The target is a BIG2 domain-containing protein from Paenibacillus: MRNHGKKKITVGVEDTRTLRIPLKPGLSVLKCISGNAEVLECTHDRTTVSITGLRPGVTTVCVIIGANGRPAMQLVYAVRVVEQDEE

The starting binder is a nanobody, numbered sequentially rather than by an antibody scheme: QVQLQESGGGLVQAGGSLRLSCAASGTLDSINIMGWYRQAPGKEREFVATINRIGYAIYADSVKGRFTISRDNAKNTVYLQMNSLKPEDTAVYYCAVNEGGVFMLDGKPDYWGQGTQVTVSS

A model of the two together, with the target as the first chain:
Amino acid sequence: MRNHGKKKITVGVEDTRTLRIPLKPGLSVLKCISGNAEVLECTHDRTTVSITGLRPGVTTVCVIIGANGRPAMQLVYAVRVVEQDEE
Amino acid sequence: QVQLQESGGGLVQAGGSLRLSCAASGTLDSINIMGWYRQAPGKEREFVATINRIGYAIYADSVKGRFTISRDNAKNTVYLQMNSLKPEDTAVYYCAVNEGGVFMLDGKPDYWGQGTQVTVSS
């Protein structure tokens, strides 16, 4: 098995979804990167990534994981931002 | 299924430059990571550089500042610009592609190219 499958997320405009990242001991989230800052933004701490929807669209969030600033692993999420139904 | 075609290898003097290319074809609906690995005779294949679909690059420490990876998503092509080449850069360079959402830098990508020889003479 060459990979762990594809990762997909849906988030509403003006919503934030926080993901707890499964980490092996000694690893942490080093960086999260939005593929389109107009569609969504992301922030992180050592173990979580928070994705905030800004505008409807589809883009990517990349999460860089490693130790002592040295990357070891990447996660790639396909993220769809959707309008809120109650609006 | 993805097929990979490398080009650009060759013989070069130390201090010189080469540019490798690798075009991916086939079922291409989610190429998340493209990259380069290399294997010198008698050694294990080692990570050189990757670039993800949004353009974020990661380099092995041994090549930082000398090598630049880039990709053209419209052509599904990855490039490796290799400057200030050293004899220790001599290896077969392999293109690598990963479609999945999780990628270990020291792991196996979904697809490998056949490799292109780079030889750096002193």

All structures and binding changes here are computer predictions, not lab measurements.

## Step 1: Phe103 to Leu

Phe103 in CDR3 makes a backbone hydrogen bond with target Gln74. With Leu, computed binding is about level with the starting design, which remains the parent. The bond survives, probably because it needs no particular side chain. Elsewhere, binder Thr50 gains a hydrogen bond to target Gln74, and binder Ile54 leaves target Cys62.

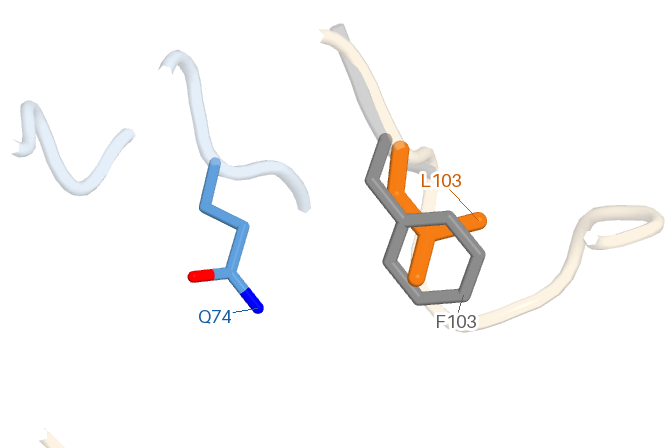
Phe103 to Leu beside target Gln74, with the old side chain gray, the new one orange and target residues blue. Throughout, dashed lines are the polar contacts of just the one model drawn; the text follows the consensus of the predictions, so the two can differ.

## Step 2: Asp29 to Glu

Asp29 in CDR1 grazes target Lys6. Glu is predicted to bind about as tightly, so the parent stays. The longer side chain rests against Lys6 and forms a salt bridge, but competition from water may cancel the benefit.

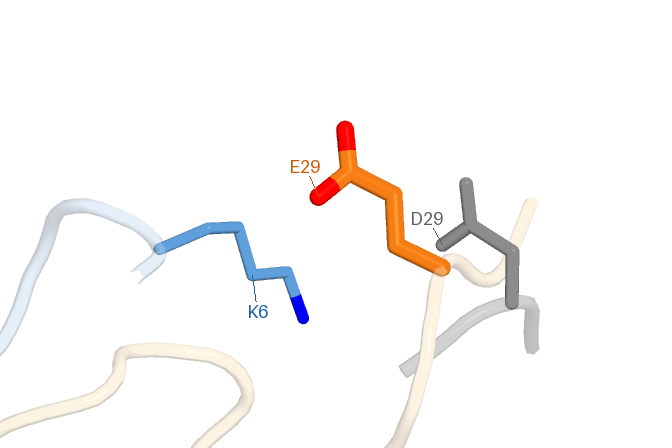
Asp29 to Glu, with target Lys6.

## Step 3: Gly101 to Thr

Gly101 in CDR3 makes backbone hydrogen bonds with target Gly5 and Val76. The edit hurts predicted binding and is dropped. Thr keeps only the Val76 bond, while binder Ile33 and Arg53 lose their packing on target Gln74 and Thr60, respectively. A side chain here may distort the loop.

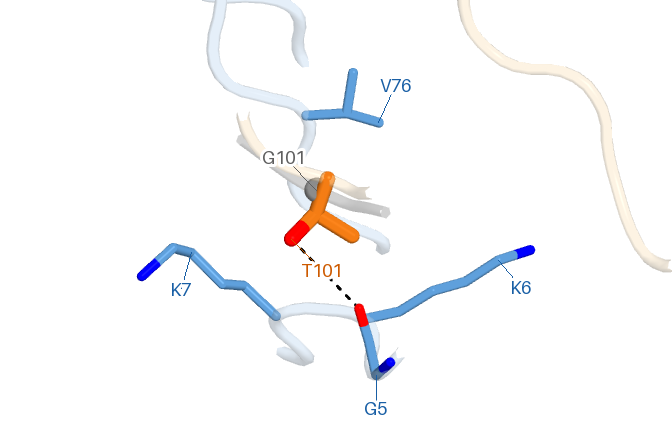
Gly101 to Thr, with target Gly5, Lys6, Lys7 and Val76.

## Step 4: Ile33 to Leu

The binder's Ile33, in CDR1, rests against target Gln74. With Leu, predicted binding moves downward, so Ile stays. Leu only brushes Gln74, and binder Ile58 loses its packing there too. The two side chains are the same size, so the position of the branch probably matters.

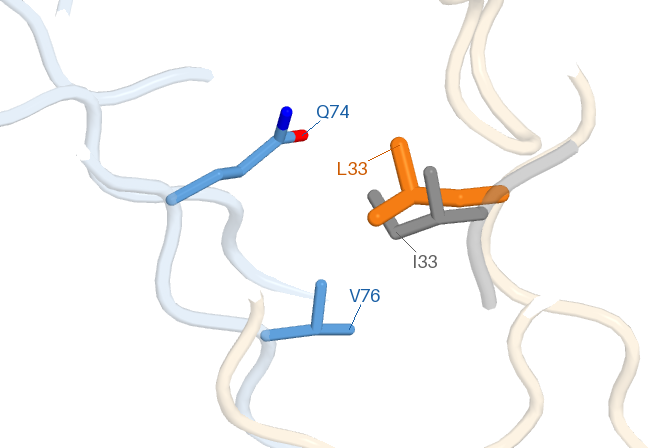
Binder Ile33 to Leu, with target Gln74 and Val76.

## Step 5: Gly100 to Thr

Gly100 in CDR3 lightly touches target Gly5. Modelled recognition of the target is poorer in the Thr variant, which is set aside. Thr finds no lasting partner, and binder Asn52 and Arg53 come off target Cys62 and Thr60, respectively. The loop may need glycine's backbone freedom.

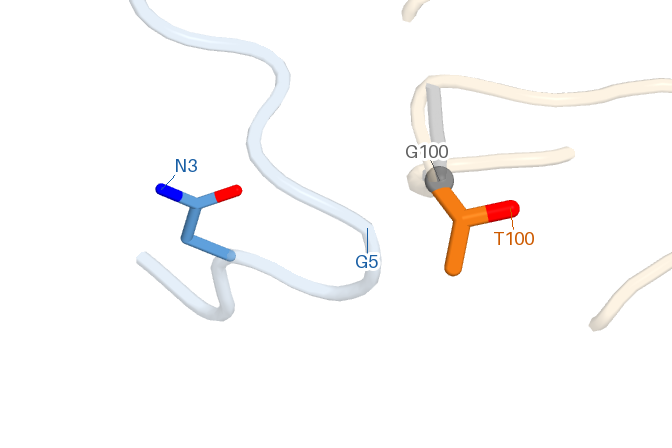
Gly100 to Thr, with target Asn3 and Gly5.

## Step 6: Ser30 to Thr

Ser30 in CDR1 just reaches target Lys6. In the Thr variant, predicted recognition improves over the parent, and the edit is carried forward. Thr30 has no stable contact with the target, but binder Thr50 gains a hydrogen bond to target Gln74. The benefit may be indirect, through the shape of CDR1.

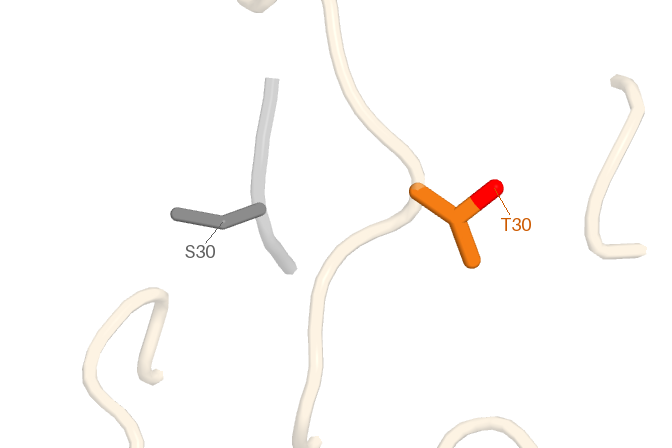
Ser30 to Thr, with the old binder overlaid on the new pose.

## Step 7: Ile31 to Thr

Ile31 in CDR1 has no consistent contact with the target. Against the parent, the computed result is positive for binding, and Thr is kept.

Thr31 now lies against target Val76 and Ala78. Binder Ile33 takes over from Asn32 on Val76, and binder Asn52 and Phe103 pack against target Gln74. The Thr50 hydrogen bond goes, as does Asn52's contact with target Cys62. The smaller residue probably lets CDR1 settle onto this target strand.

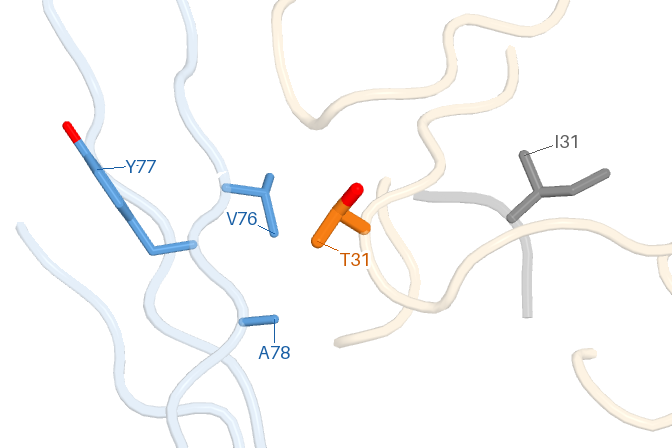
Ile31 to Thr, with target Val76, Tyr77 and Ala78 and the old binder overlaid on the new pose.

## Step 8: Thr50 to Ala

In the current parent, Thr50 of CDR2 only skims target Gln74. Ala is expected to leave the binder holding the target far less tightly, and is rejected. It has no steady contact, and binder Asn52 stops packing against Gln74. Thr50 may help organize its neighbors, though these small changes hardly explain so large a drop.

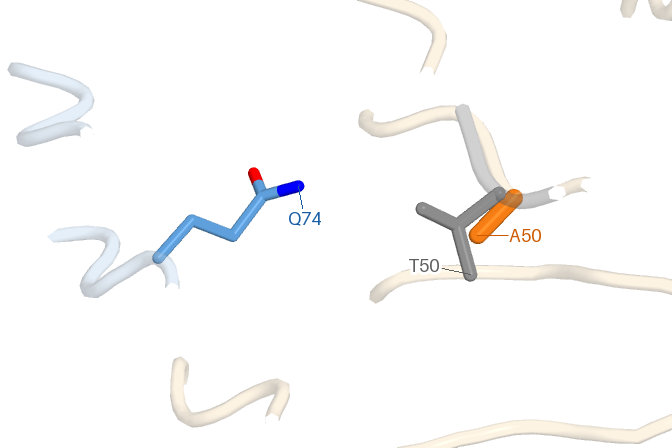
Thr50 to Ala, with target Gln74.

## Step 9: Phe103 to Trp

Phe103 now both packs against target Gln74 and bonds to its backbone. The edit helps predicted binding and gives a new parent. Trp keeps the bond and spreads across target Ala72, Met73 and Gln74, although binder Asn52 loses its Gln74 packing. The likely gain is that the larger indole ring covers more of the strand.

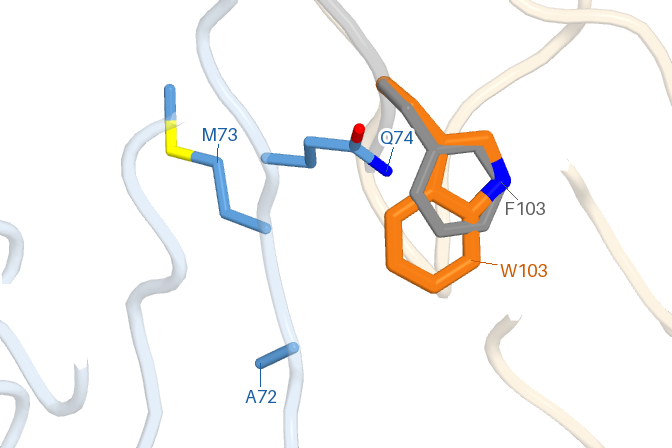
Phe103 to Trp, with target Ala72, Met73 and Gln74.

## Step 10: Ile33 to Val

Binder Ile33 now touches both target Gln74 and Val76. With Val, predicted binding heads sharply downward, so the parent stands. Val reaches only Gln74, and binder Trp103 loses its packing along the strand, while binder Leu105 picks up target Pro71. Ile's extra carbon seems to support the fit well beyond CDR1.

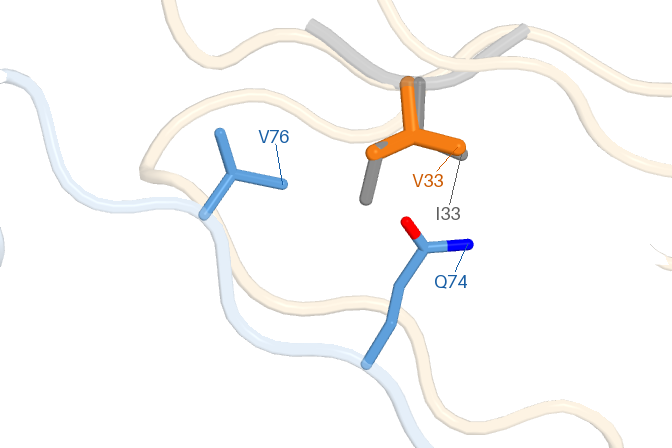
Binder Ile33 to Val, with target Gln74 and Val76.

## Step 11: Tyr56 to His

Tyr56 in CDR2 lies on the target's Lys31, Ile33 and Ile64. Modelled recognition is much poorer in the His variant, so Tyr stays. His keeps both isoleucines but loses Lys31. Again binder Trp103 loses its packing and Leu105 meets target Pro71. A smaller, more polar ring probably covers this largely hydrophobic patch less well.

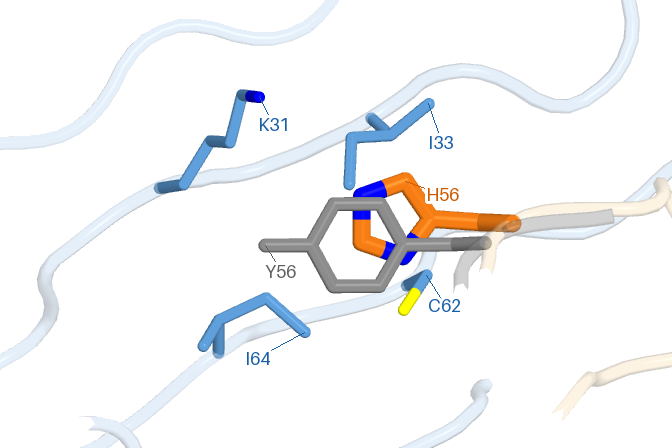
Tyr56 to His, with target Lys31, Ile33, Cys62 and Ile64.

## Step 12: Trp103 to Tyr

Trp103 spans target Ala72, Met73 and Gln74. In the Tyr variant, predicted recognition is far poorer than in the parent, and Trp is retained. Tyr is left with just the backbone bond to Gln74, as Leu was. An aromatic ring alone is apparently not enough, since neither Phe nor Tyr matches the indole's coverage.

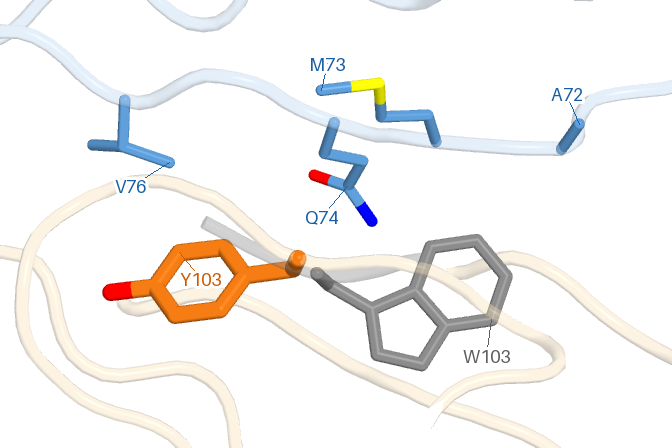
Trp103 to Tyr, with target Ala72, Met73, Gln74 and Val76.

## Step 13: Lys108 to Glu

Lys108 in CDR3 makes glancing contact with target Arg2. The computed outcome is strongly negative for binding, and the edit is discarded. Glu forms no lasting contact, even with the oppositely charged Arg2, and binder Trp103 loses its packing. Reversing the charge may change the conformation of CDR3.

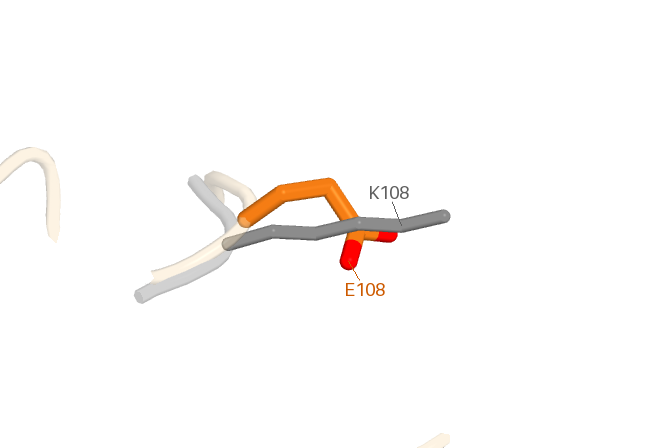
Lys108 to Glu in the binder.

## Step 14: Met104 to Phe

Met104 in CDR3 sits against target Met73. Phe is predicted to bind much less tightly, so Met stays. The ring still touches Met73, but neighboring Trp103 loses its packing. Flexible Met may fit alongside Trp in a way that a rigid ring cannot.

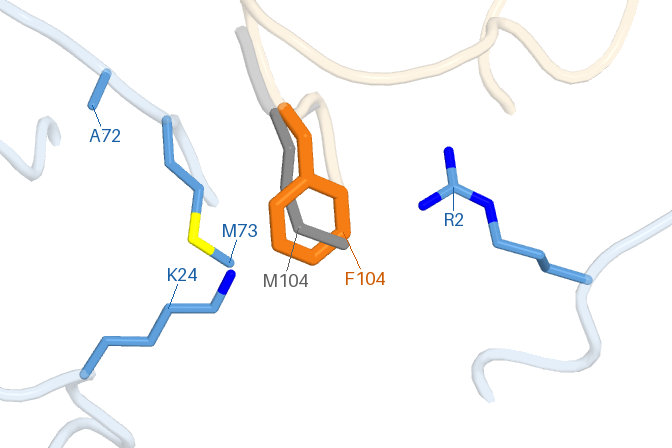
Met104 to Phe, with target Arg2, Lys24, Ala72 and Met73.

## Step 15: Leu105 to Met

Leu105 in CDR3 packs against target Ala72 and shares a backbone hydrogen bond with it. The edit is roughly neutral for predicted binding, and the parent is unchanged. Met makes the same contacts, suggesting that either hydrophobic side chain will serve.

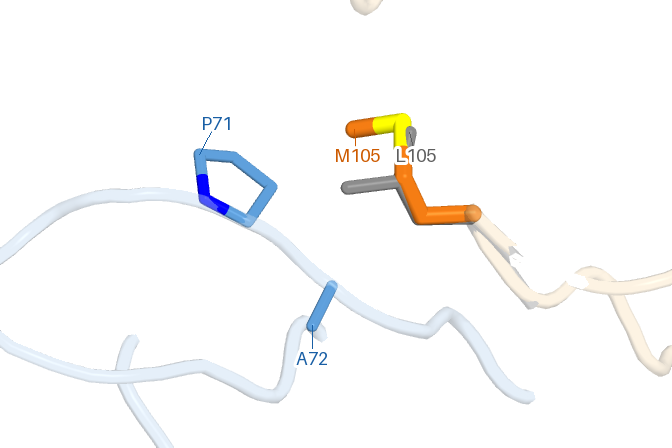
Leu105 to Met, with target Pro71 and Ala72.

## Step 16: Gly101 to Ala

In this parent, Gly101 bonds to the backbone of target Val76. With Ala, predicted binding falls steeply, and Gly is kept. Ala loses the bond and only grazes target Gln74 and Leu75. Binder Trp103 stops packing on target Ala72 and Gln74, though binder Thr50 regains its hydrogen bond. Taken with the Thr result, this suggests that even a methyl group disturbs the backbone pairing.

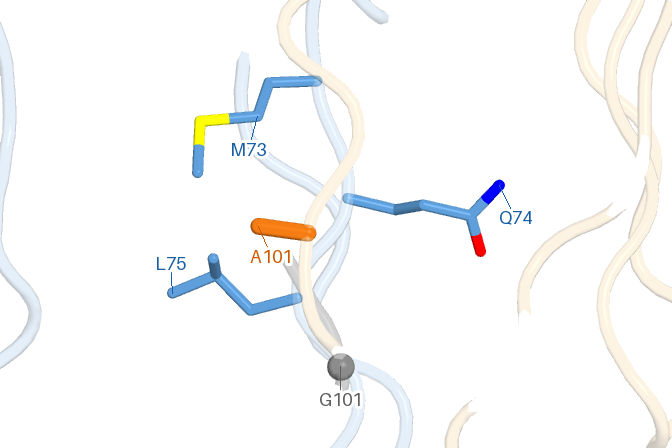
Gly101 to Ala, with target Met73, Gln74 and Leu75 and the old binder overlaid on the new pose.

## The final design and what the target wants

The best design carries Ser30 to Thr, Ile31 to Thr and Phe103 to Trp: QVQLQESGGGLVQAGGSLRLSCAASGTLDTTNIMGWYRQAPGKEREFVATINRIGYAIYADSVKGRFTISRDNAKNTVYLQMNSLKPEDTAVYYCAVNEGGVWMLDGKPDYWGQGTQVTVSS

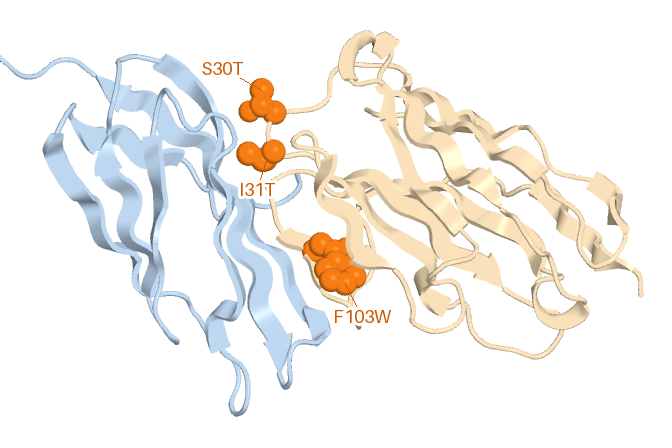
The final complex, with the target pale blue, the binder pale orange and the changed side chains as orange spheres.

This design is predicted to bind far better than the start, with a confidently modelled interface.

The predictions favor a CDR3 that pairs with the target strand, through backbone bonds from binder Gly101, Trp103 and Leu105 to target Val76, Gln74 and Ala72, respectively. They prefer no side chain at 101, a broad indole at 103 and flexible Met at 104, and accept Leu or Met at 105. CDR1 meets the same strand best with small Thr at 31 and Ile at 33, while Tyr56 covers the target's Lys31, Ile33 and Ile64. Salt bridges from binder Asp61 to target Arg70 and binder Asp110 to target Arg2 also appear, but no edit tests them.

The predictions also favor Thr30, Thr50, Gly100 and Lys108 in the binder, despite their scant direct contact. They argue against replacing the glycines at 100 and 101, reshaping Ile33, shrinking Tyr56 or reversing the charge at 108. Above all, they favor keeping Trp103 against the strand, since most of the large predicted losses come with the loss of that packing.